# Side-chain swaps in a minibinder against a RelE/ParE family toxin

The target is a bacterial type II toxin-antitoxin system RelE/ParE family toxin.

Target sequence: MYKLVVTELAHQDLDSIISYIAIQLANPTAASDFLYEVDKCYSYLKSNPEMYSKCNYSRLEKEDYHKAVIKNYILVYKVDESNKTVIVLRFFYGAREYAKLL

Starting binder sequence: DKKLYKKSAKEFVKKFPKRLQKKWLKKFKELGRTEPTWQEVFNFGKKLARDLGLDPESEAGKEIFFQVFAIVAPMKEALQKLSPKEKEVFLKQ

A model of the two together, with the target as the first chain:
């Protein structure tokens, strides 16, 4: 079992996403369901952090960054093997927002 | 105004075992004095489900979280419309 740490930026990203779905899209059920999907993804990461693909963008590649797809969003994380810790770094809307990391 | 949040929380907590009602009404009051992130709301709901004797990952536990979410969402929506000064007044209620 890995420990899971969520960065302040990832917390902010997630909060903005949930508020957008619940308020702008007026869909509180979908927002609630998304939080459960995120929690489920966190549980998978603690058990098997290598489950998802590595990021292939040159800026992120040498840091061993990974991505997980949840609905139309991308969760970016890295694995600190020496401390047995998964670090959730960011959430992005779709591939277009994710590509802006480059 | 926090009236809807307080009323909704009180109505929900009344459904709990009597031994838990005072504790959780206080916890909802404390939550309403902050601008909680959705992760904090989610963690609050999981702790509530566990106190009620439910697995947070069960269908019954998920329903508890949805009820908490439904109580907090209108408050967070109202806060988004407020200036920083107005937020301070709201949160102190």
């Amino acid at each position: 079992m890995y420990k899971l740490v969520v960065t302040e930026l990832a917390h902010q990203d997630l909060d903005s996403i949930i508020s957008y779905i619940a308020i702008q899209l007026a869909n509180p059920t979908a927002a609630s369901d998304f939080l459960y999907e995120v929690d489920k993804c966190y549980s998978y990461l603690k058990s098997n952090p290598e489950m998802y693909s590595k990021c292939n963008y040159s800026r992120l590649e040498k840091e061993d960054y990974h991505k997980a797809v949840i609905k139309n969003y991308i969760l970016v994380y890295k694995v600190d093997e020496s401390n047995k810790t998964v670090i959730v770094l960011r959430f992005f809307y779709g591939a277009r927002e994710y590509a802006k990391l480059l | 105004d926090k009236k809807l949040y307080k009323k909704s929380a009180k109505e929900f907590v009344k459904k709990f075992p009597k031994r838990l009602q005072k504790k959780w009404l206080k916890k909802f009051k404390e939550l309403g004095r902050t601008e909680p992130t959705w992760q904090e709301v989610f963690n609050f709901g999981k702790k509530l489900a566990r106190d009620l004797g439910l697995d947070p990952e069960s269908e019954a536990g998920k329903e508890i979280f949805f009820q908490v979410f439904a109580i907090v969402a209108p408050m967070k929506e109202a806060l988004q419309k407020l200036s920083p000064k107005e937020k301070e007044v709201f949160l102190k209620q």

The structures and binding effects described here may be plausible, but all are computed rather than measured.

Trial 1. The starting binder is the parent sequence, and the first swap is K to G at position 76, in helix 4, where the lysine forms a salt bridge with target D15. The modelled interface deteriorates sharply, and no reliable binding pose emerges. Glycine removes a positive charge and tends to destabilize helices, and either effect could contribute.

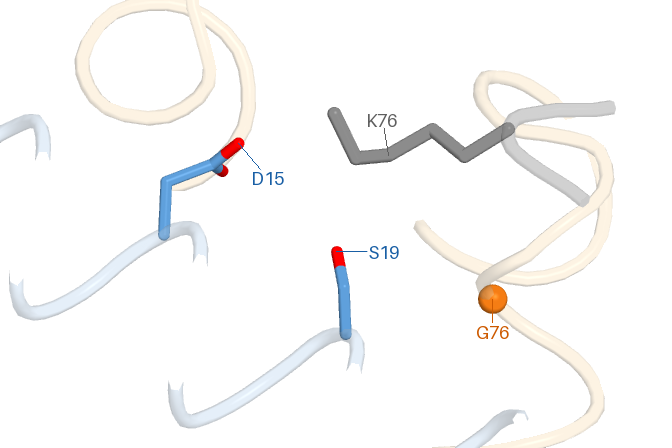
K to G at position 76, overlaid on the parent pose, with the old side chain gray, the new residue orange, and target D15 and S19 blue. Dashes in these pictures mark polar contacts in a single prediction; a bond that most other predictions lack is treated as absent in the text.

Trial 2. The swap is K to Y at position 62, a helix 4 residue that lies against target Y36. The result is a large deterioration of the modelled interface, with the binder's placement uncertain. A rigid aromatic ring may not fit where the slender, flexible lysine does.

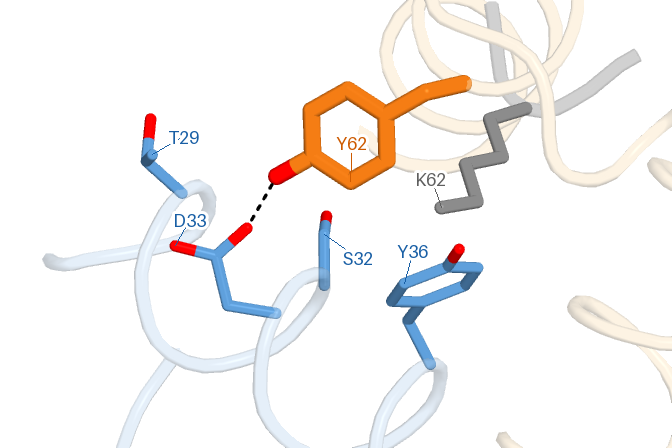
K to Y at position 62, with target T29, S32, D33 and Y36.

Trial 3. K to E at position 76 reverses the charge of the lysine paired with target D15. The modelled interface deteriorates severely, leaving no dependable pose. Glutamate would face another acidic side chain, so repulsion is a likely cause.

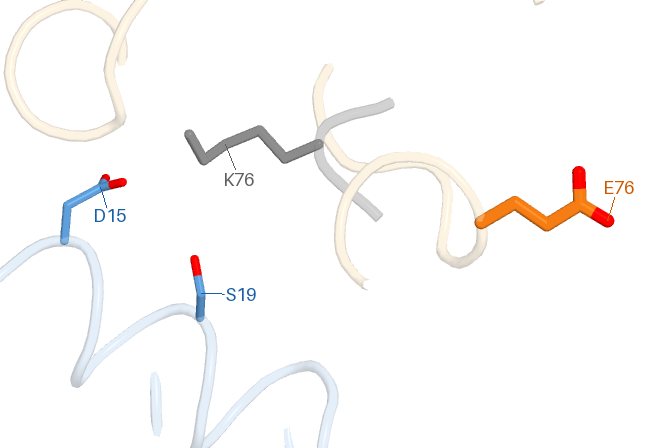
K to E at position 76, overlaid on the parent pose, with target D15 and S19.

Trial 4. W to N at position 38 changes helix 3. The tryptophan rests against target D15, I18 and L35, with a backbone hydrogen bond to D15 and another hydrogen bond to S19. The modelled interface deteriorates greatly, and the binder has no clear placement. Asparagine is probably too small and polar to cover this partly hydrophobic patch.

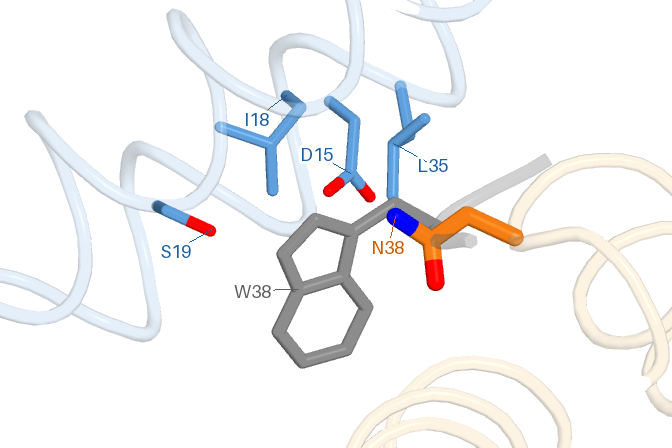
W to N at position 38, overlaid on the parent pose, with target D15, I18, S19 and L35.

Trial 5. Two helix 4 swaps come together: F to Y at position 66 and F to K at position 69. Binder F66 touches target S32, while binder F69 sits among target I18, A22, P28, A31, S32 and L35. The modelled interface deteriorates steeply, with no trustworthy pose. Burying a charge in the largely nonpolar site of F69 is a likely cost, though the two effects cannot be separated.

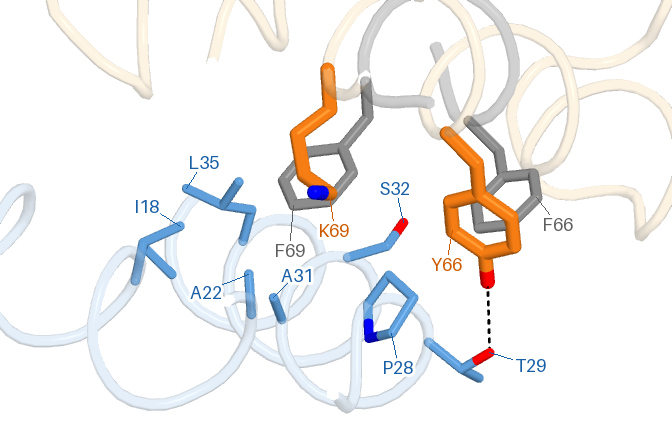
F to Y at position 66 and F to K at position 69, with target residues including P28, S32 and L35.

Trial 6. W to I at position 38 puts a branched hydrocarbon in place of the ring that meets target D15, I18, S19 and L35. A severe deterioration of the modelled interface follows, and the pose is unresolved. Hydrophobicity alone seems insufficient, since isoleucine lacks both tryptophan's broad face and its side-chain hydrogen bond donor.

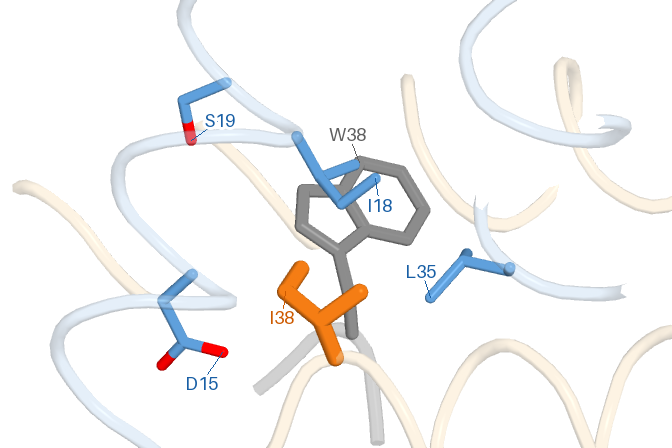
W to I at position 38, with target D15, I18, S19 and L35.

Trial 7. F to D at position 42 replaces a helix 3 ring that contacts target L35, Y36 and D39. The modelled interface deteriorates greatly, with no convincing arrangement of the two chains. Aspartate probably gives up nonpolar packing while bringing a negative charge close to target D39.

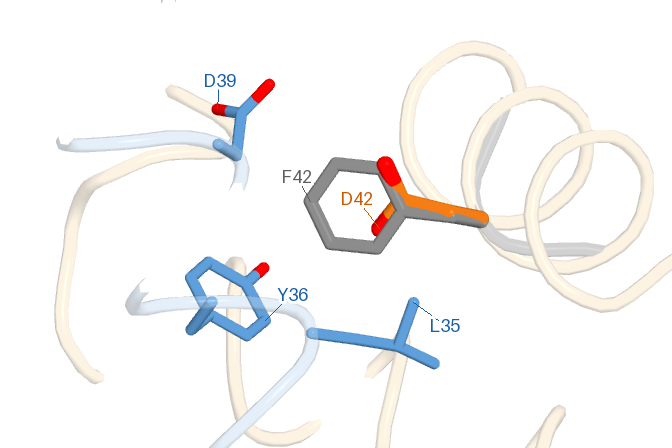
F to D at position 42, overlaid on the parent pose, with target L35, Y36 and D39.

Trial 8. F to G at position 69 removes the side chain lodged among target I18, A22, P28, A31, S32 and L35. Here the modelled interface deteriorates sharply, and the binder cannot be placed reliably. Glycine would leave this hollow empty and may also loosen helix 4.

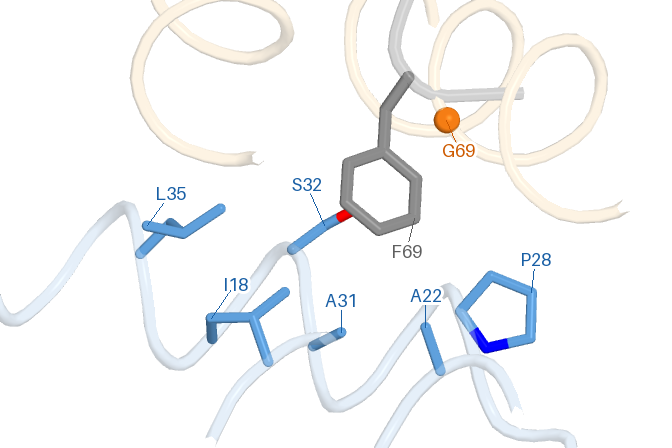
F to G at position 69, with target I18, A22, P28, A31, S32 and L35.

Trial 9. K to H at position 46 accompanies K to W at position 62. Binder K46, in helix 3, forms a salt bridge with target D39, and binder K62 lies against target Y36. The modelled interface deteriorates heavily, without a settled pose. Mostly neutral histidine could weaken the charge pairing, and tryptophan may be too bulky, as suspected for tyrosine in trial 2. Either could be responsible.

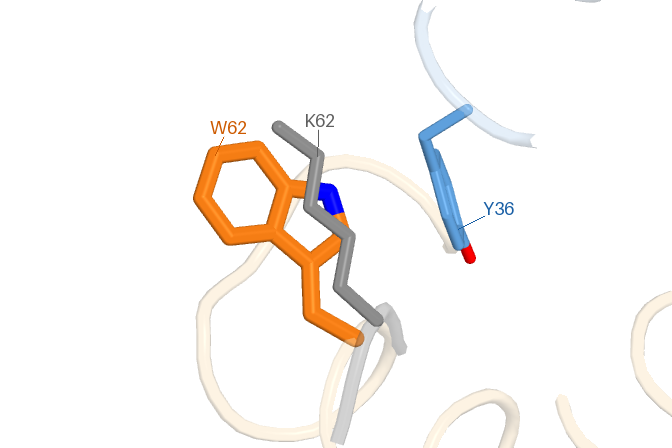
K to W at position 62, overlaid on the parent pose, with target Y36.

Trial 10. K to L at position 46 is paired with F to Y at position 69, changing the partner of target D39 and the ring beside target A31 and L35. Together they cause a large deterioration of the modelled interface, and no credible pose remains. Leucine cannot form a salt bridge, and tyrosine's hydroxyl may be hard to bury, but neither effect is isolated.

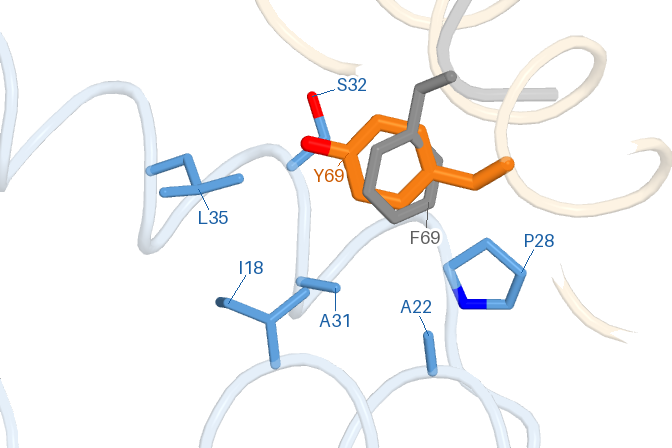
F to Y at position 69, with target I18, A22, P28, A31, S32 and L35.

Trial 11. K to L at position 62 puts an uncharged side chain where lysine meets target Y36. The modelled interface holds about steady. Leucine keeps that contact, suggesting that an aliphatic chain suffices. Binder W38 gains contact with target A22, and binder A70 with target P28. Meanwhile, binder F65, F69 and K76 lose their respective links to target L35, I18 and D15. The swap is not carried forward.

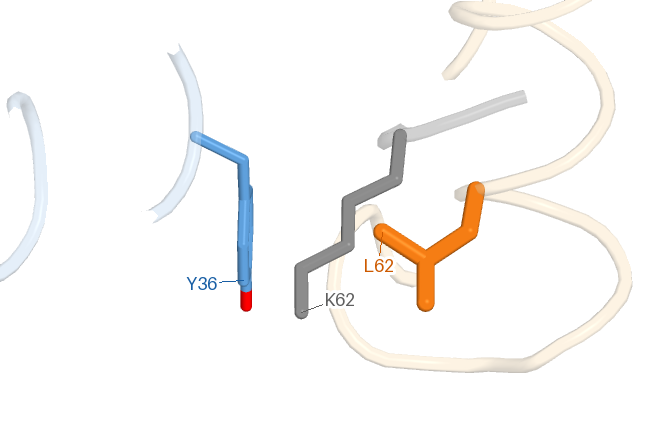
K to L at position 62, with target Y36.

Trial 12. F to W at position 69 enlarges the ring surrounded by target I18, A22, P28, A31, S32 and L35. The modelled interface deteriorates severely, and the binding geometry becomes uncertain. Alongside the glycine result, this suggests a hollow that needs filling but has little room beyond phenylalanine.

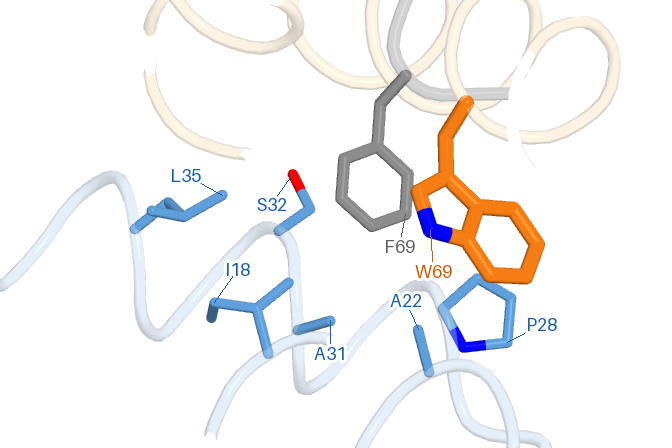
F to W at position 69, with target I18, A22, P28, A31, S32 and L35.

Trial 13. F to I at position 65 replaces a helix 4 ring that touches target S32, L35 and Y36. The modelled interface improves greatly. Isoleucine contacts only target Y36, while binder W38 reaches target A22 and I23, and binder E57 meets target Y36. Binder F42 and F69 lose contact with target D39 and I18, respectively. The salt bridge from binder K76 to target D15 also goes, so it appears dispensable here. The smaller side chain may let the helices settle more comfortably. This variant becomes the parent sequence.

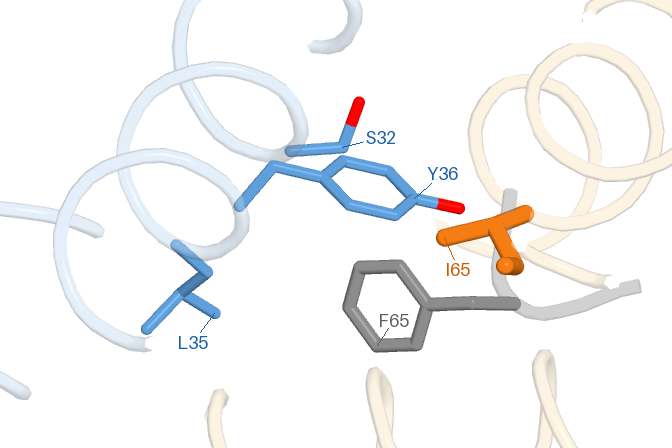
F to I at position 65, with target S32, L35 and Y36.

Trial 14. F to R at position 66 comes with E to K at position 77, both in helix 4. Binder F66 now touches target P28 and T29, and binder E77 touches target I23. With this pair, the modelled interface improves. Arginine stays against target T29 and adds a salt bridge to D33, while lysine retains target I23. Binder Q80 also meets target I23 and hydrogen bonds to Q24. The added polar contacts plausibly help, although neither swap can be credited alone. Both enter the parent sequence.

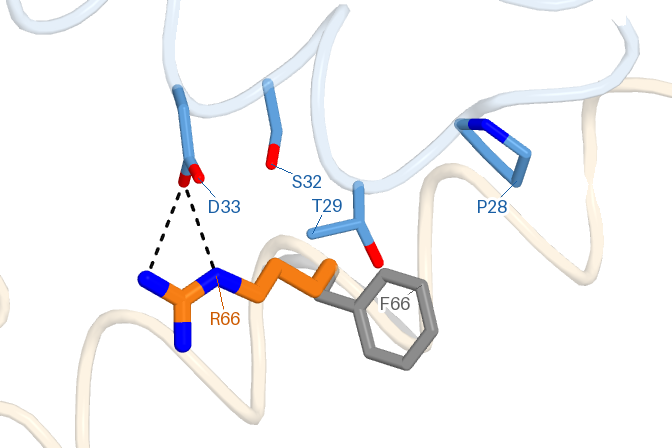
F to R at position 66, with target P28, T29, S32 and D33.

Trial 15. E to Y at position 57 joins F to N at position 69. Binder E57, in a loop, leans on target Y36, and binder F69 covers target P28, A31, S32 and L35. The modelled interface deteriorates greatly. Tyrosine keeps target Y36 and adds a hydrogen bond to D39, but asparagine reaches only target S32. Binder A70 and Q80 also lose their respective links to target P28 and Q24. Lost packing at position 69 is the likelier cause, given trial 8, though tyrosine may contribute.

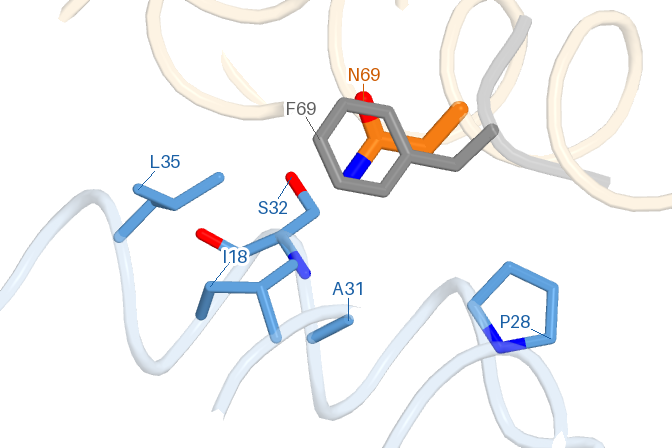
F to N at position 69, with target I18, P28, A31, S32 and L35.

Trial 16. W to N at position 38 is combined with F to S at position 69. The tryptophan engages target D15, I18, S19, A22 and I23, and the phenylalanine target P28, A31, S32 and L35. Deterioration of the modelled interface is severe, with no reliable pose. Small polar residues probably cannot replace these rings, even in the improved parent sequence.

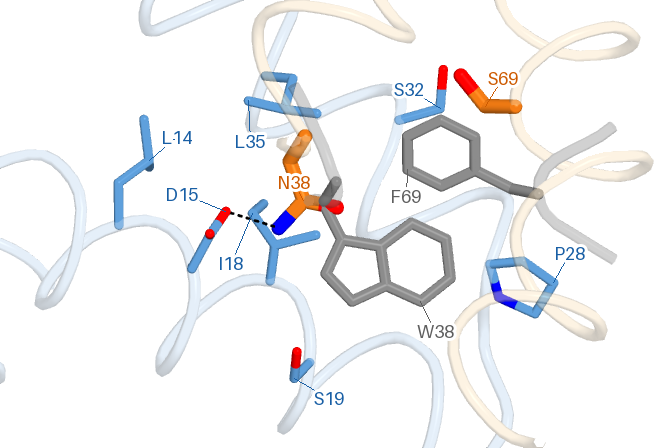
W to N at position 38 and F to S at position 69, with target residues including D15, I18, S32 and L35.

Trial 17. The swaps are F to L at position 16 and Q to E at position 80. Binder F16, in a loop, has no consistent target contact, while binder Q80 touches target I23 and hydrogen bonds to Q24. The modelled interface is essentially unchanged. Leucine likewise finds no lasting partner, and glutamate keeps target I23 without the hydrogen bond, suggesting that this bond matters little. Neither swap is kept.

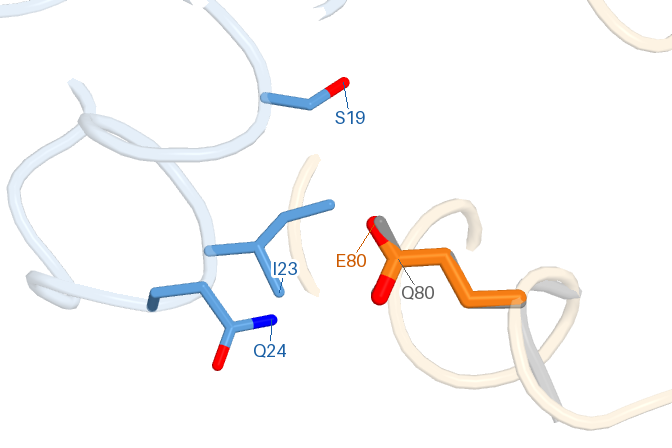
Q to E at position 80, with target S19, I23 and Q24.

Trial 18. K to I at position 77 replaces the lysine lying against target I23. The modelled interface deteriorates. Isoleucine maintains that contact, but binder Q80 loses its hydrogen bond to target Q24. Since trial 17 tolerates that loss, the contacts do not fully explain the result. Lysine's charge or greater helix preference may matter. The parent sequence stands.

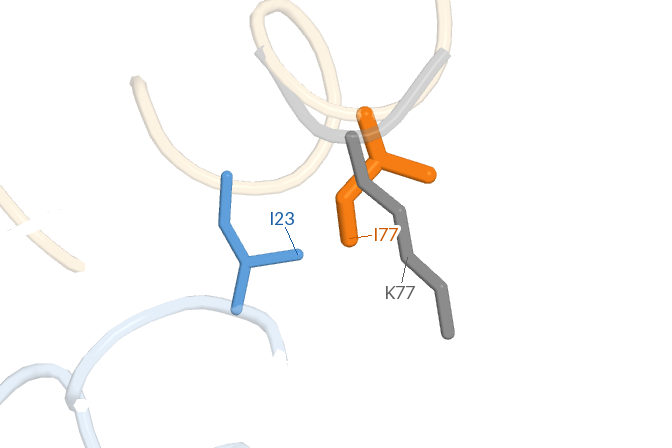
K to I at position 77, with target I23.

The best design is the parent sequence from trial 14, carrying F to I at position 65, F to R at position 66 and E to K at position 77. Its modelled interface is greatly improved over the start and is predicted with confidence.

Final binder sequence: DKKLYKKSAKEFVKKFPKRLQKKWLKKFKELGRTEPTWQEVFNFGKKLARDLGLDPESEAGKEIIRQVFAIVAPMKKALQKLSPKEKEVFLKQ

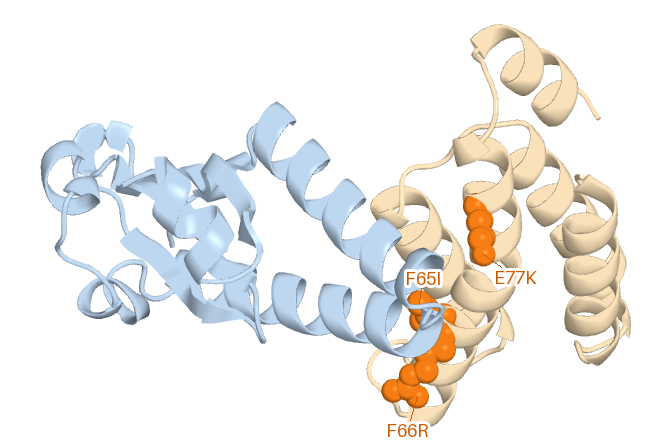
The final complex, with the target pale blue, the binder pale orange, and side chains that differ from the start as orange spheres.

Against this target, the predictions favor a binder with three aromatic anchors: W38 across target I18, S19, A22 and I23, F42 against target L35 and Y36, and F69 among target P28, A31, S32 and L35. Beside target Y36, less bulk is preferred. Binder position 65 fares much better with isoleucine than phenylalanine, and position 62 accepts lysine or leucine.

Around this core, the predictions favor positive side chains, with binder K46 facing target D39 and binder R66 facing target D33, though neither is tested alone. Lysine is also the preferred residue among those tried at binder positions 76 and 77. The changes to avoid in the binder are smaller residues at the three anchors, tryptophan at 69, aromatic rings at 62, glycine or glutamate at 76, and isoleucine at 77.